# Tuning a nanobody against a Marinilabiliaceae sensor of ECF-type sigma factor

The target is a sensor of ECF-type sigma factor from Marinilabiliaceae, possibly a single domain of it.

Target sequence: MNKTFLLIILFLSIHIFSWGQQFSREEKIERLKAQKVAFITNKLNLSTEEAQAFWPVYNDFFKKREGLARQKKQITLDLQNNWMKYSSEKKTELADSLINFRLKEAKLEQAYHQKFKSILSIDKVIKLYNSEQQYKNYLLTQIRNQNSLKPSQREAKRK

Starting nanobody, numbered sequentially along the chain: QVQLQESGGGLVQPGGSLRLSCAASGSVNRILVTGWYRQAPGKQRELVAAINILGRTDYADSVKGRFTISRDNAKNTVYLQMNSLKPEDTAVYYCTADLIDAEEPYWGQGTQVTVSS

Predicted complex (target, then binder):
Amino acid sequence: MNKTFLLIILFLSIHIFSWGQQFSREEKIERLKAQKVAFITNKLNLSTEEAQAFWPVYNDFFKKREGLARQKKQITLDLQNNWMKYSSEKKTELADSLINFRLKEAKLEQAYHQKFKSILSIDKVIKLYNSEQQYKNYLLTQIRNQNSLKPSQREAKRK
Amino acid sequence: QVQLQESGGGLVQPGGSLRLSCAASGSVNRILVTGWYRQAPGKQRELVAAINILGRTDYADSVKGRFTISRDNAKNTVYLQMNSLKPEDTAVYYCTADLIDAEEPYWGQGTQVTVSS
């Protein structure tokens, strides 16, 4: 094996590492999604058949709820950025919109509650609602544990 | 979106039987639950029977043991077999479909069932 071949391998390794750093945010998001799936599946003790029917419905619910949350955030940022510029009438209009989005969120939750009841027993549906808070607590514990580790240990544990 | 076509309603004597059919077309691969609701004059619409994508069924207490919901996936058709019919079963029967991603169910036009001597 000559020096030119070794340099090509090293150069390719550097490019792969740099490319991996550029996509680490997307990979981290996918890992967090997978953690949530595993956490909720275990907490609800979902069968394979239940999980296959449940997750498409839950993922659509989450996507729609996330969309409403983004629109509310845009209104909040608009008010923050333009507070001194906007009239009281404009501020009222935006505040009314925020309340309207809260109503839309409640209606979305009510509609998807019916879907969850159609797939899962009521005990599992109640566990679903509790599991979102339990997942937040689980994530806070994971963040605390990662923050108490050395940087090299954090890197290995994340993989 | 889906379209729902009901059939099989009619007039029958007490103790008789009818079979309702609901043929679905359109985005049928997105159907999560198919079911039957009924509404008698002056009464609220009520669930009669439903069948989900897993094959689990649900029935109103007033029809348990008399009505059976079933599904033919090859025909995209759901059936309601109604036995031992009573005058109290007289209503317009509506087929419904709830999809994975629809916020409200789809409804058929309804079919009249009349149980009268």
């Amino acid at each position: 094996m000559n020096k030119t071949f070794l340099l090509i391998i090293l150069f390719l390794s550097i490019h792969i590492f740099s490319w991996g750093q550029q996509f680490s945010r997307e990979e981290k998001i996918e890992r967090l999604k997978a953690q949530k799936v595993a956490f909720i599946t275990n907490k609800l003790n979902l069968s394979t058949e239940e999980a296959q029917a449940f997750w498409p419905v839950y993922n659509d619910f989450f996507k729609k709820r996330e969309g409403l949350a983004r629109q509310k955030k845009q209104i909040t940022l608009d008010l923050q950025n333009n507070w001194m510029k906007y009239s009281s009438e404009k501020k009222t209009e935006l505040a009314d919109s925020l309340i309207n989005f809260r109503l839309k969120e409640a209606k979305l939750e009510q509609a998807y509650h019916q879907k969850f009841k159609s797939i899962l027993s009521i005990d599992k549906v109640i566990k679903l609602y509790n599991s979102e808070q339990q997942y937040k607590n689980y994530l806070l514990t994971q963040i605390r544990n990662q923050n108490s580790l050395k940087p090299s240990q954090r890197e290995a544990k994340r993989k | 979106q889906v379209q729902l076509q009901e059939s099989g309603g009619g007039l029958v004597q007490p103790g008789g039987s009818l079979r309702l059919s609901c043929a679905a077309s359109g985005s049928v691969n997105r159907i999560l639950v198919t079911g039957w609701y009924r509404q008698a004059p002056g009464k609220q619409r009520e669930l009669v029977a439903a069948i989900n994508i897993l094959g689990r069924t649900d029935y109103a207490d007033s029809v348990k043991g008399r009505f059976t919901i079933s599904r033919d996936n090859a025909k995209n058709t759901v059936y309601l077999q109604m036995n031992s019919l009573k005058p109290e079963d007289t209503a317009v029967y509506y087929c419904t479909a709830d999809l994975i991603d629809a916020e409200e169910p789809y409804w058929g036009q309804g079919t009249q069932v009349t149980v009268s001597s």

Every structure and binding outcome here is a prediction drawn from a computed interface, and none is measured.

## CDR2 and the acidic stretch of CDR3

Q: What does N52G/D101G do to the starting design?

A: In the nanobody's CDR2, N52 hydrogen-bonds to the backbone of target S118. In CDR3, D101 lies against the like-charged target D60, and its backbone bonds to target K64. The variant ranks worse, so the starting design remains the current lead. G101 keeps the backbone bond, but G52 only grazes S118. Binder V33 gains contact with S118, while L32 loses target I119 and I100 loses target P56 and V57. These losses may outweigh any relief from charge repulsion.

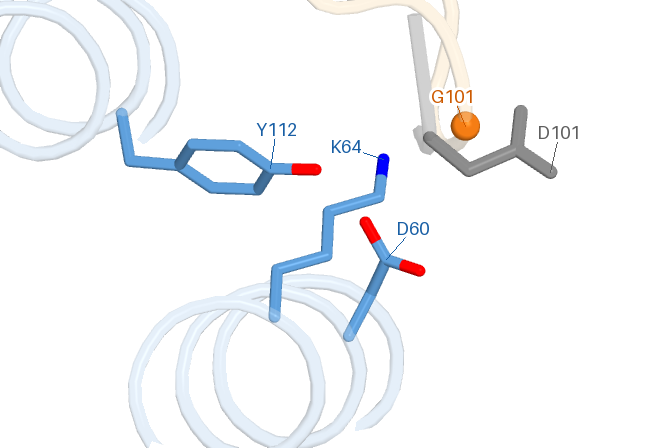
D101G near target D60, K64 and Y112, with the old side chain in gray, the new one in orange and target residues in blue. Throughout, dashed lines are the polar contacts of just the one model drawn; the text follows the consensus of the predictions, so the two can differ.

Q: How does D101Y/E103R fare?

A: This replaces D101, beside target D60 and K64, and E103, which rests on target L108. The pair is a poorer predicted binder and is dropped. No reliable pose emerges, so any reason is tentative: tyrosine may be too bulky, or arginine may be unwelcome near the target's lysines.

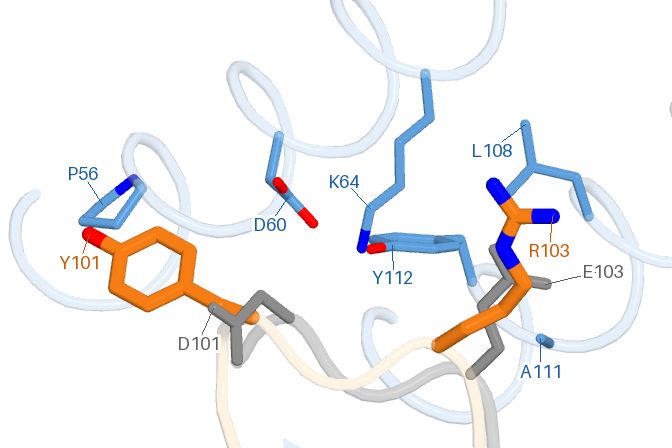
D101Y/E103R with target P56, D60, K64, L108, A111 and Y112.

## CDR1 and the surface around target K115

Q: Does L32I, a swap between isomers, matter?

A: L32, in CDR1, packs against target V57, K115 and I119. The variant ranks better and becomes the current lead. I32 keeps V57 and K115 but loses I119, and neighboring V33 now touches target S118. Branching closer to the backbone may settle the loop, though the contacts alone do not explain the gain.

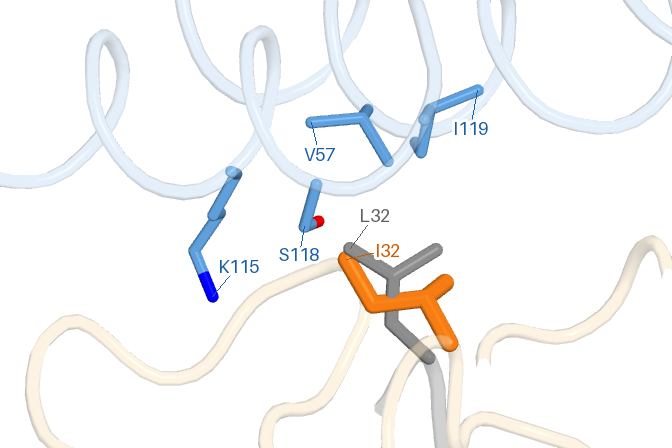
L32I among target V57, K115, S118 and I119.

Q: What happens with V33T/D98L?

A: V33 sits on target S118, while D98 in CDR3 lies against target K115 and forms a salt bridge with it. The pair is predicted to strengthen binding and is carried forward. T33 keeps valine's shape and adds a hydrogen bond to S118. L98 gives up the salt bridge but still packs on K115, whose long hydrocarbon stem can suit a leucine.

Elsewhere, I32 regains target I119, R56 packs against target E50, and the I100 backbone bonds to K115. D101 no longer crowds target D60, although E103 loses a salt bridge with target K64. Either substitution, or both, could be responsible for the improvement.

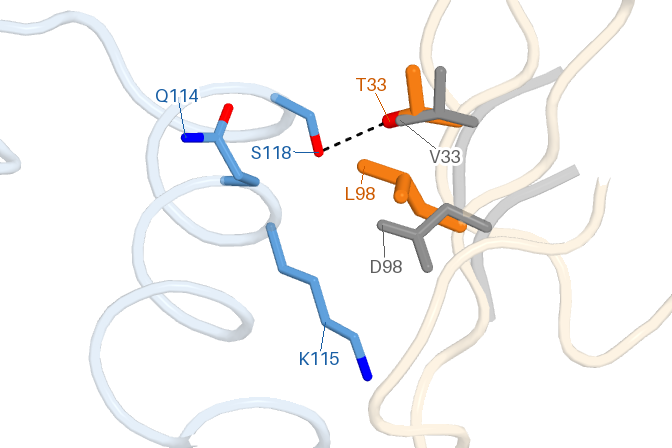
V33T/D98L beside target Q114, K115 and S118.

## The CDR2 tip and CDR3

Q: What comes of L54F/D101Q?

A: L54, in CDR2, leans on target E49 and E50, and D101 bonds to target K64 through its backbone. The variant ranks far worse and is set aside. The model cannot place it with confidence. A rigid ring may fit poorly where leucine lay, but the glutamine could equally be at fault.

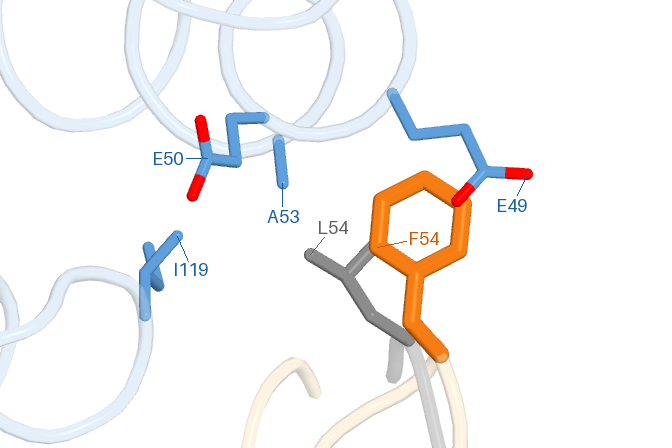
L54F laid onto the earlier design's pose, with target E49, E50, A53 and I119.

Q: What is the effect of L99E/E103Y?

A: L99 meets target K115 through a backbone hydrogen bond, and E103 touches target L108. Together, the substitutions are predicted to weaken binding, so neither is kept. E99 preserves the backbone bond, Y103 contacts target K64 as well as L108, and L54 reaches target A53. However, R56 loses its packing on target E50, L98 comes off K115, and D101 again approaches target D60. The tyrosine's wider reach may not make up for these shifts.

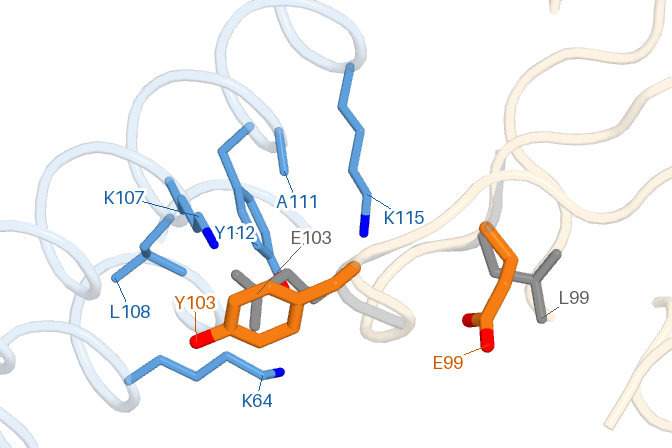
L99E/E103Y with target K64, K107, L108, A111, Y112 and K115.

Q: And L99E by itself?

A: L99 again starts with just its backbone bond to target K115. The single substitution ranks worse, leaving the current lead in place. The bond survives, but D101 once more sits near target D60. Another negative charge in an already acidic loop may nudge it into a less favorable position. L99E could therefore account for the previous result without any harm from the tyrosine.

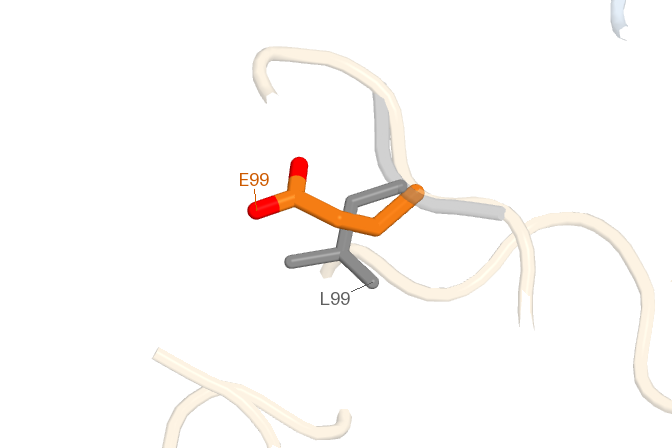
L99E, with no target residue close enough to be drawn.

Q: How does CDR2 respond to L54V/R56P?

A: L54 contacts target E49 and E50, while binder R56 both packs against E50 and forms a salt bridge with it. This variant is a much poorer predicted binder and is not retained. It has no dependable pose. Valine has less reach, and proline removes the positive charge while constraining the backbone, so either could loosen the hold on this acidic patch.

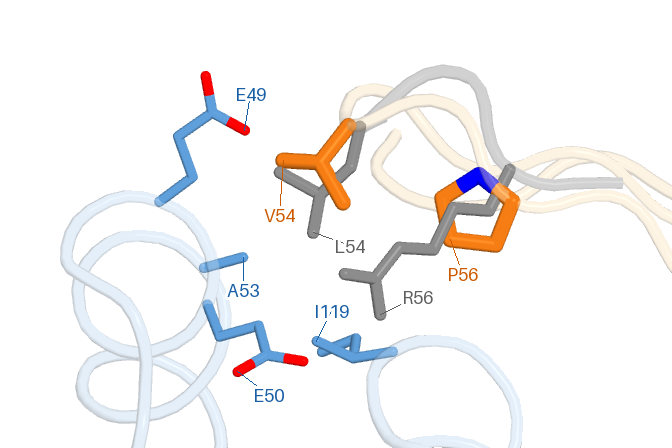
L54V/R56P laid onto the earlier design's pose, with target E49, E50, A53 and I119.

## CDR1 and CDR3 along the target helices

Q: Where does T33K/I100G land?

A: T33 touches and hydrogen-bonds to target S118. I100 covers target P56 and V57, and its backbone bonds to target K115. The variant ranks far below the current lead, which stands. Its placement is uncertain, but glycine plausibly leaves a hydrophobic patch bare, and a long lysine may not fit where threonine did.

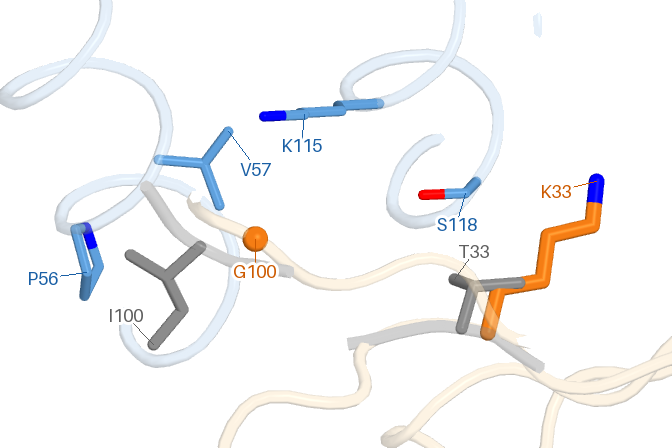
T33K/I100G with target P56, V57, K115 and S118.

Q: What about L99T/E103Q?

A: L99 provides a backbone bond to target K115, and E103 lies on target L108. The variant is a better predicted binder and takes over as the current lead. T99 keeps the bond, Q103 contacts both L108 and target Y112, and the D101 backbone gains a hydrogen bond to Y112. Removing a negative charge may let the loop lie closer to this helix, and threonine may suit a position whose side chain has no target partner. Their separate contributions are unknown.

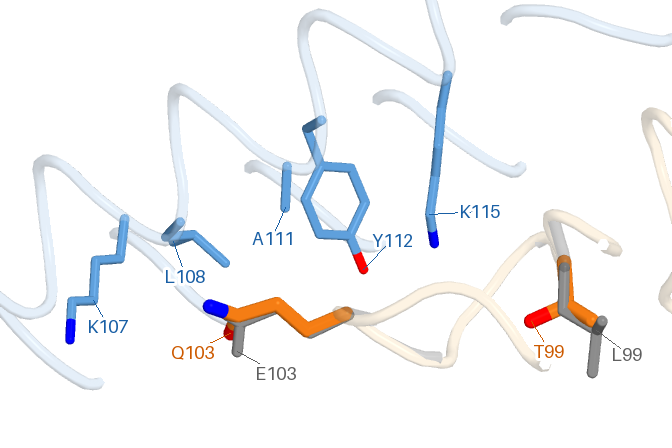
L99T/E103Q with target K107, L108, A111, Y112 and K115.

Q: Does Q103I change the picture?

A: Q103 rests against target L108 and Y112. The variant ranks about the same, so glutamine stays. I103 keeps L108 and trades Y112 for target K64. The exchange seems to be roughly even, suggesting that this position accepts either a polar or a hydrophobic neutral side chain.

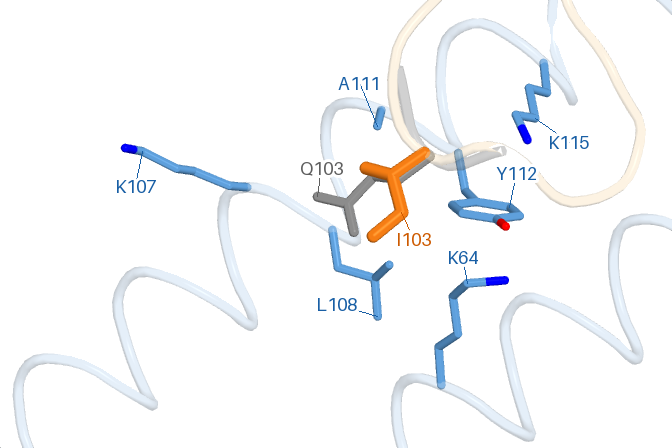
Q103I with target K64, K107, L108, A111, Y112 and K115.

Q: What does L98P do at the base of CDR3?

A: L98 packs along target K115. The substitution is predicted to weaken binding sharply and is discarded. P98 has no consistent contact with the target. The backbone bond to target Y112 shifts from D101 to I100, and L54 picks up target A53. Proline probably both removes useful packing and distorts a loop that relies on backbone hydrogen bonds.

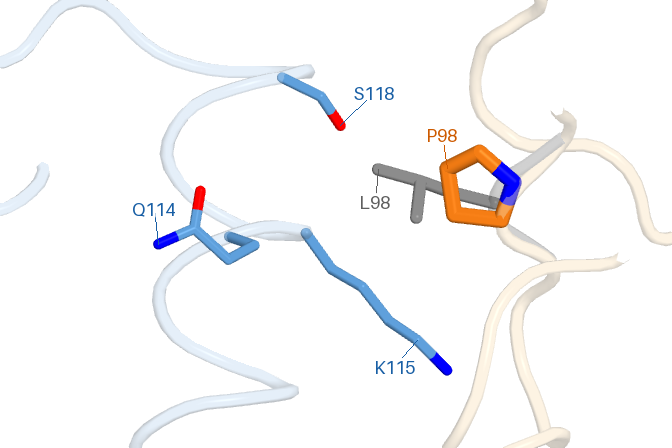
L98P near target Q114, K115 and S118.

## CDR2 and the patch around target V57

Q: What follows from L54A?

A: L54 lies across target E49 and E50. With alanine, the design ranks worse, and leucine is retained. A54 scarcely reaches E49, and binder R56 loses its salt bridge to E50, bonding instead to the backbone of target K117. Leucine may thus supply packing of its own while also helping to position the arginine.

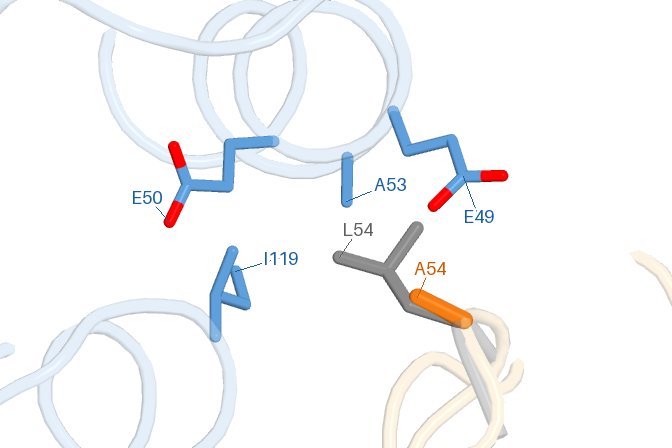
L54A with target E49, E50, A53 and I119.

Q: How does the combination L54A/I100E compare?

A: Alongside L54 on target E49 and E50, this changes I100, which packs on target P56 and V57 and bonds to K115 through its backbone. It is a far poorer predicted binder than the current lead and is dropped. No convincing pose is found. Since L54A alone costs less, I100E appears to add damage, probably by putting a charge on a nonpolar surface.

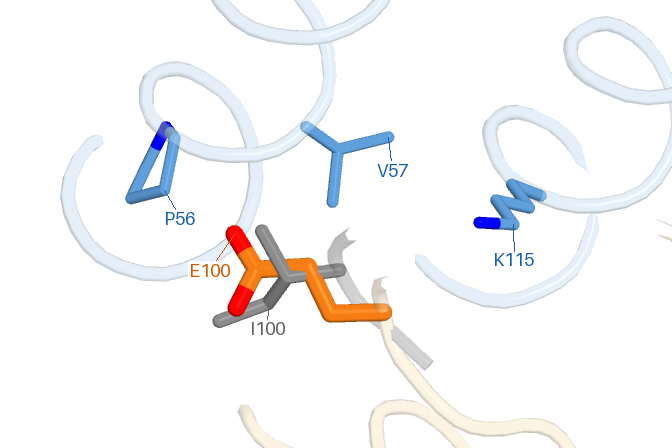
I100E beside target P56, V57 and K115.

Q: What is the result of I32E/I100L?

A: I32 contacts target V57, K115 and I119, and I100 shares V57 while also covering target P56. The pair ranks far worse, so both isoleucines stay. The model settles on no trustworthy arrangement. Burying glutamate against V57 and I119 is the likelier problem, but leucine at 100 is never tested alone.

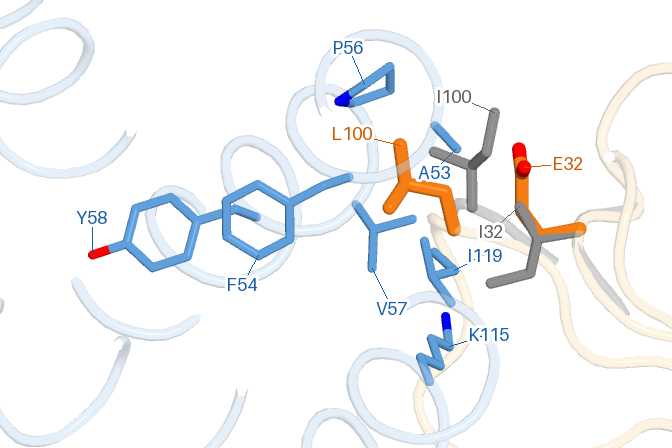
I32E/I100L laid onto the earlier design's pose, with target A53, F54, P56, V57, Y58, K115 and I119.

Q: How does N52L fare?

A: N52 hydrogen-bonds to the backbone of target S118. Leucine is predicted to weaken binding greatly and is not adopted. The variant lacks a reliable pose. Leucine is close to asparagine in size, but its side chain cannot form that bond. Like the earlier glycine-containing variant, this suggests that the polar group matters.

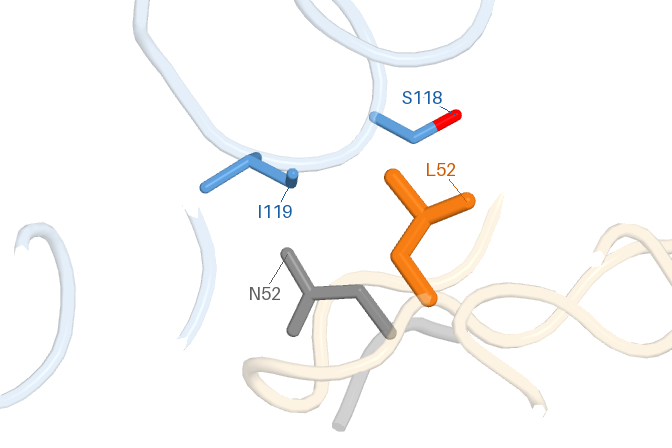
N52L next to target S118 and I119.

## What this target wants from a binder

The best design carries L32I/V33T/D98L/L99T/E103Q. It ranks far better than the start, and its interface is predicted with confidence.

Final sequence: QVQLQESGGGLVQPGGSLRLSCAASGSVNRIITTGWYRQAPGKQRELVAAINILGRTDYADSVKGRFTISRDNAKNTVYLQMNSLKPEDTAVYYCTALTIDAQEPYWGQGTQVTVSS

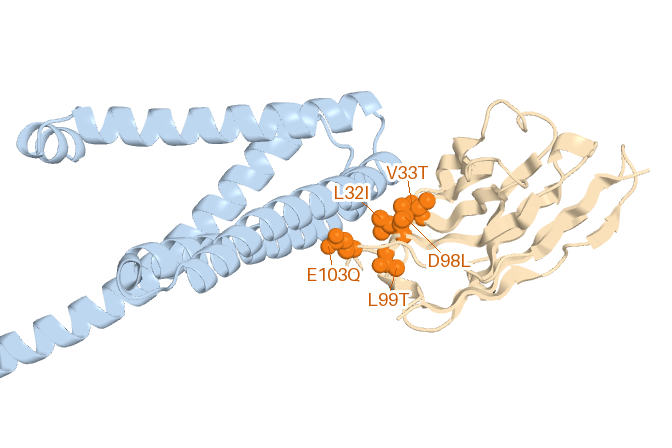
The final complex, with the target in pale blue, the binder in pale orange and side chains that differ from the start as orange spheres.

The predictions favor hydrophobic side chains at the center: binder I32 against target V57, K115 and I119, and binder I100 over target P56 and V57. Target K115 is a hub, packing against binder L98 and hydrogen-bonding to the backbone of T99, I100 and A102. The binder's D101 backbone adds bonds to target K64 and Y112.

Around that center, the models favor compact polar residues, binder T33 and N52, for hydrogen bonds to target S118. In CDR2, I53 rests on target A53, L54 provides reach to target E49 and E50, and R56 pairs with E50. Binder position 103, over target L108, does about equally well with glutamine or isoleucine.

The clearest things to avoid in the binder, as predicted from single substitutions, are leucine at 52, alanine at 54, proline at 98 and glutamate at 99. Paired substitutions also argue, less directly, against charges at 32, 33 or 100, glycine at 100, and proline in place of R56.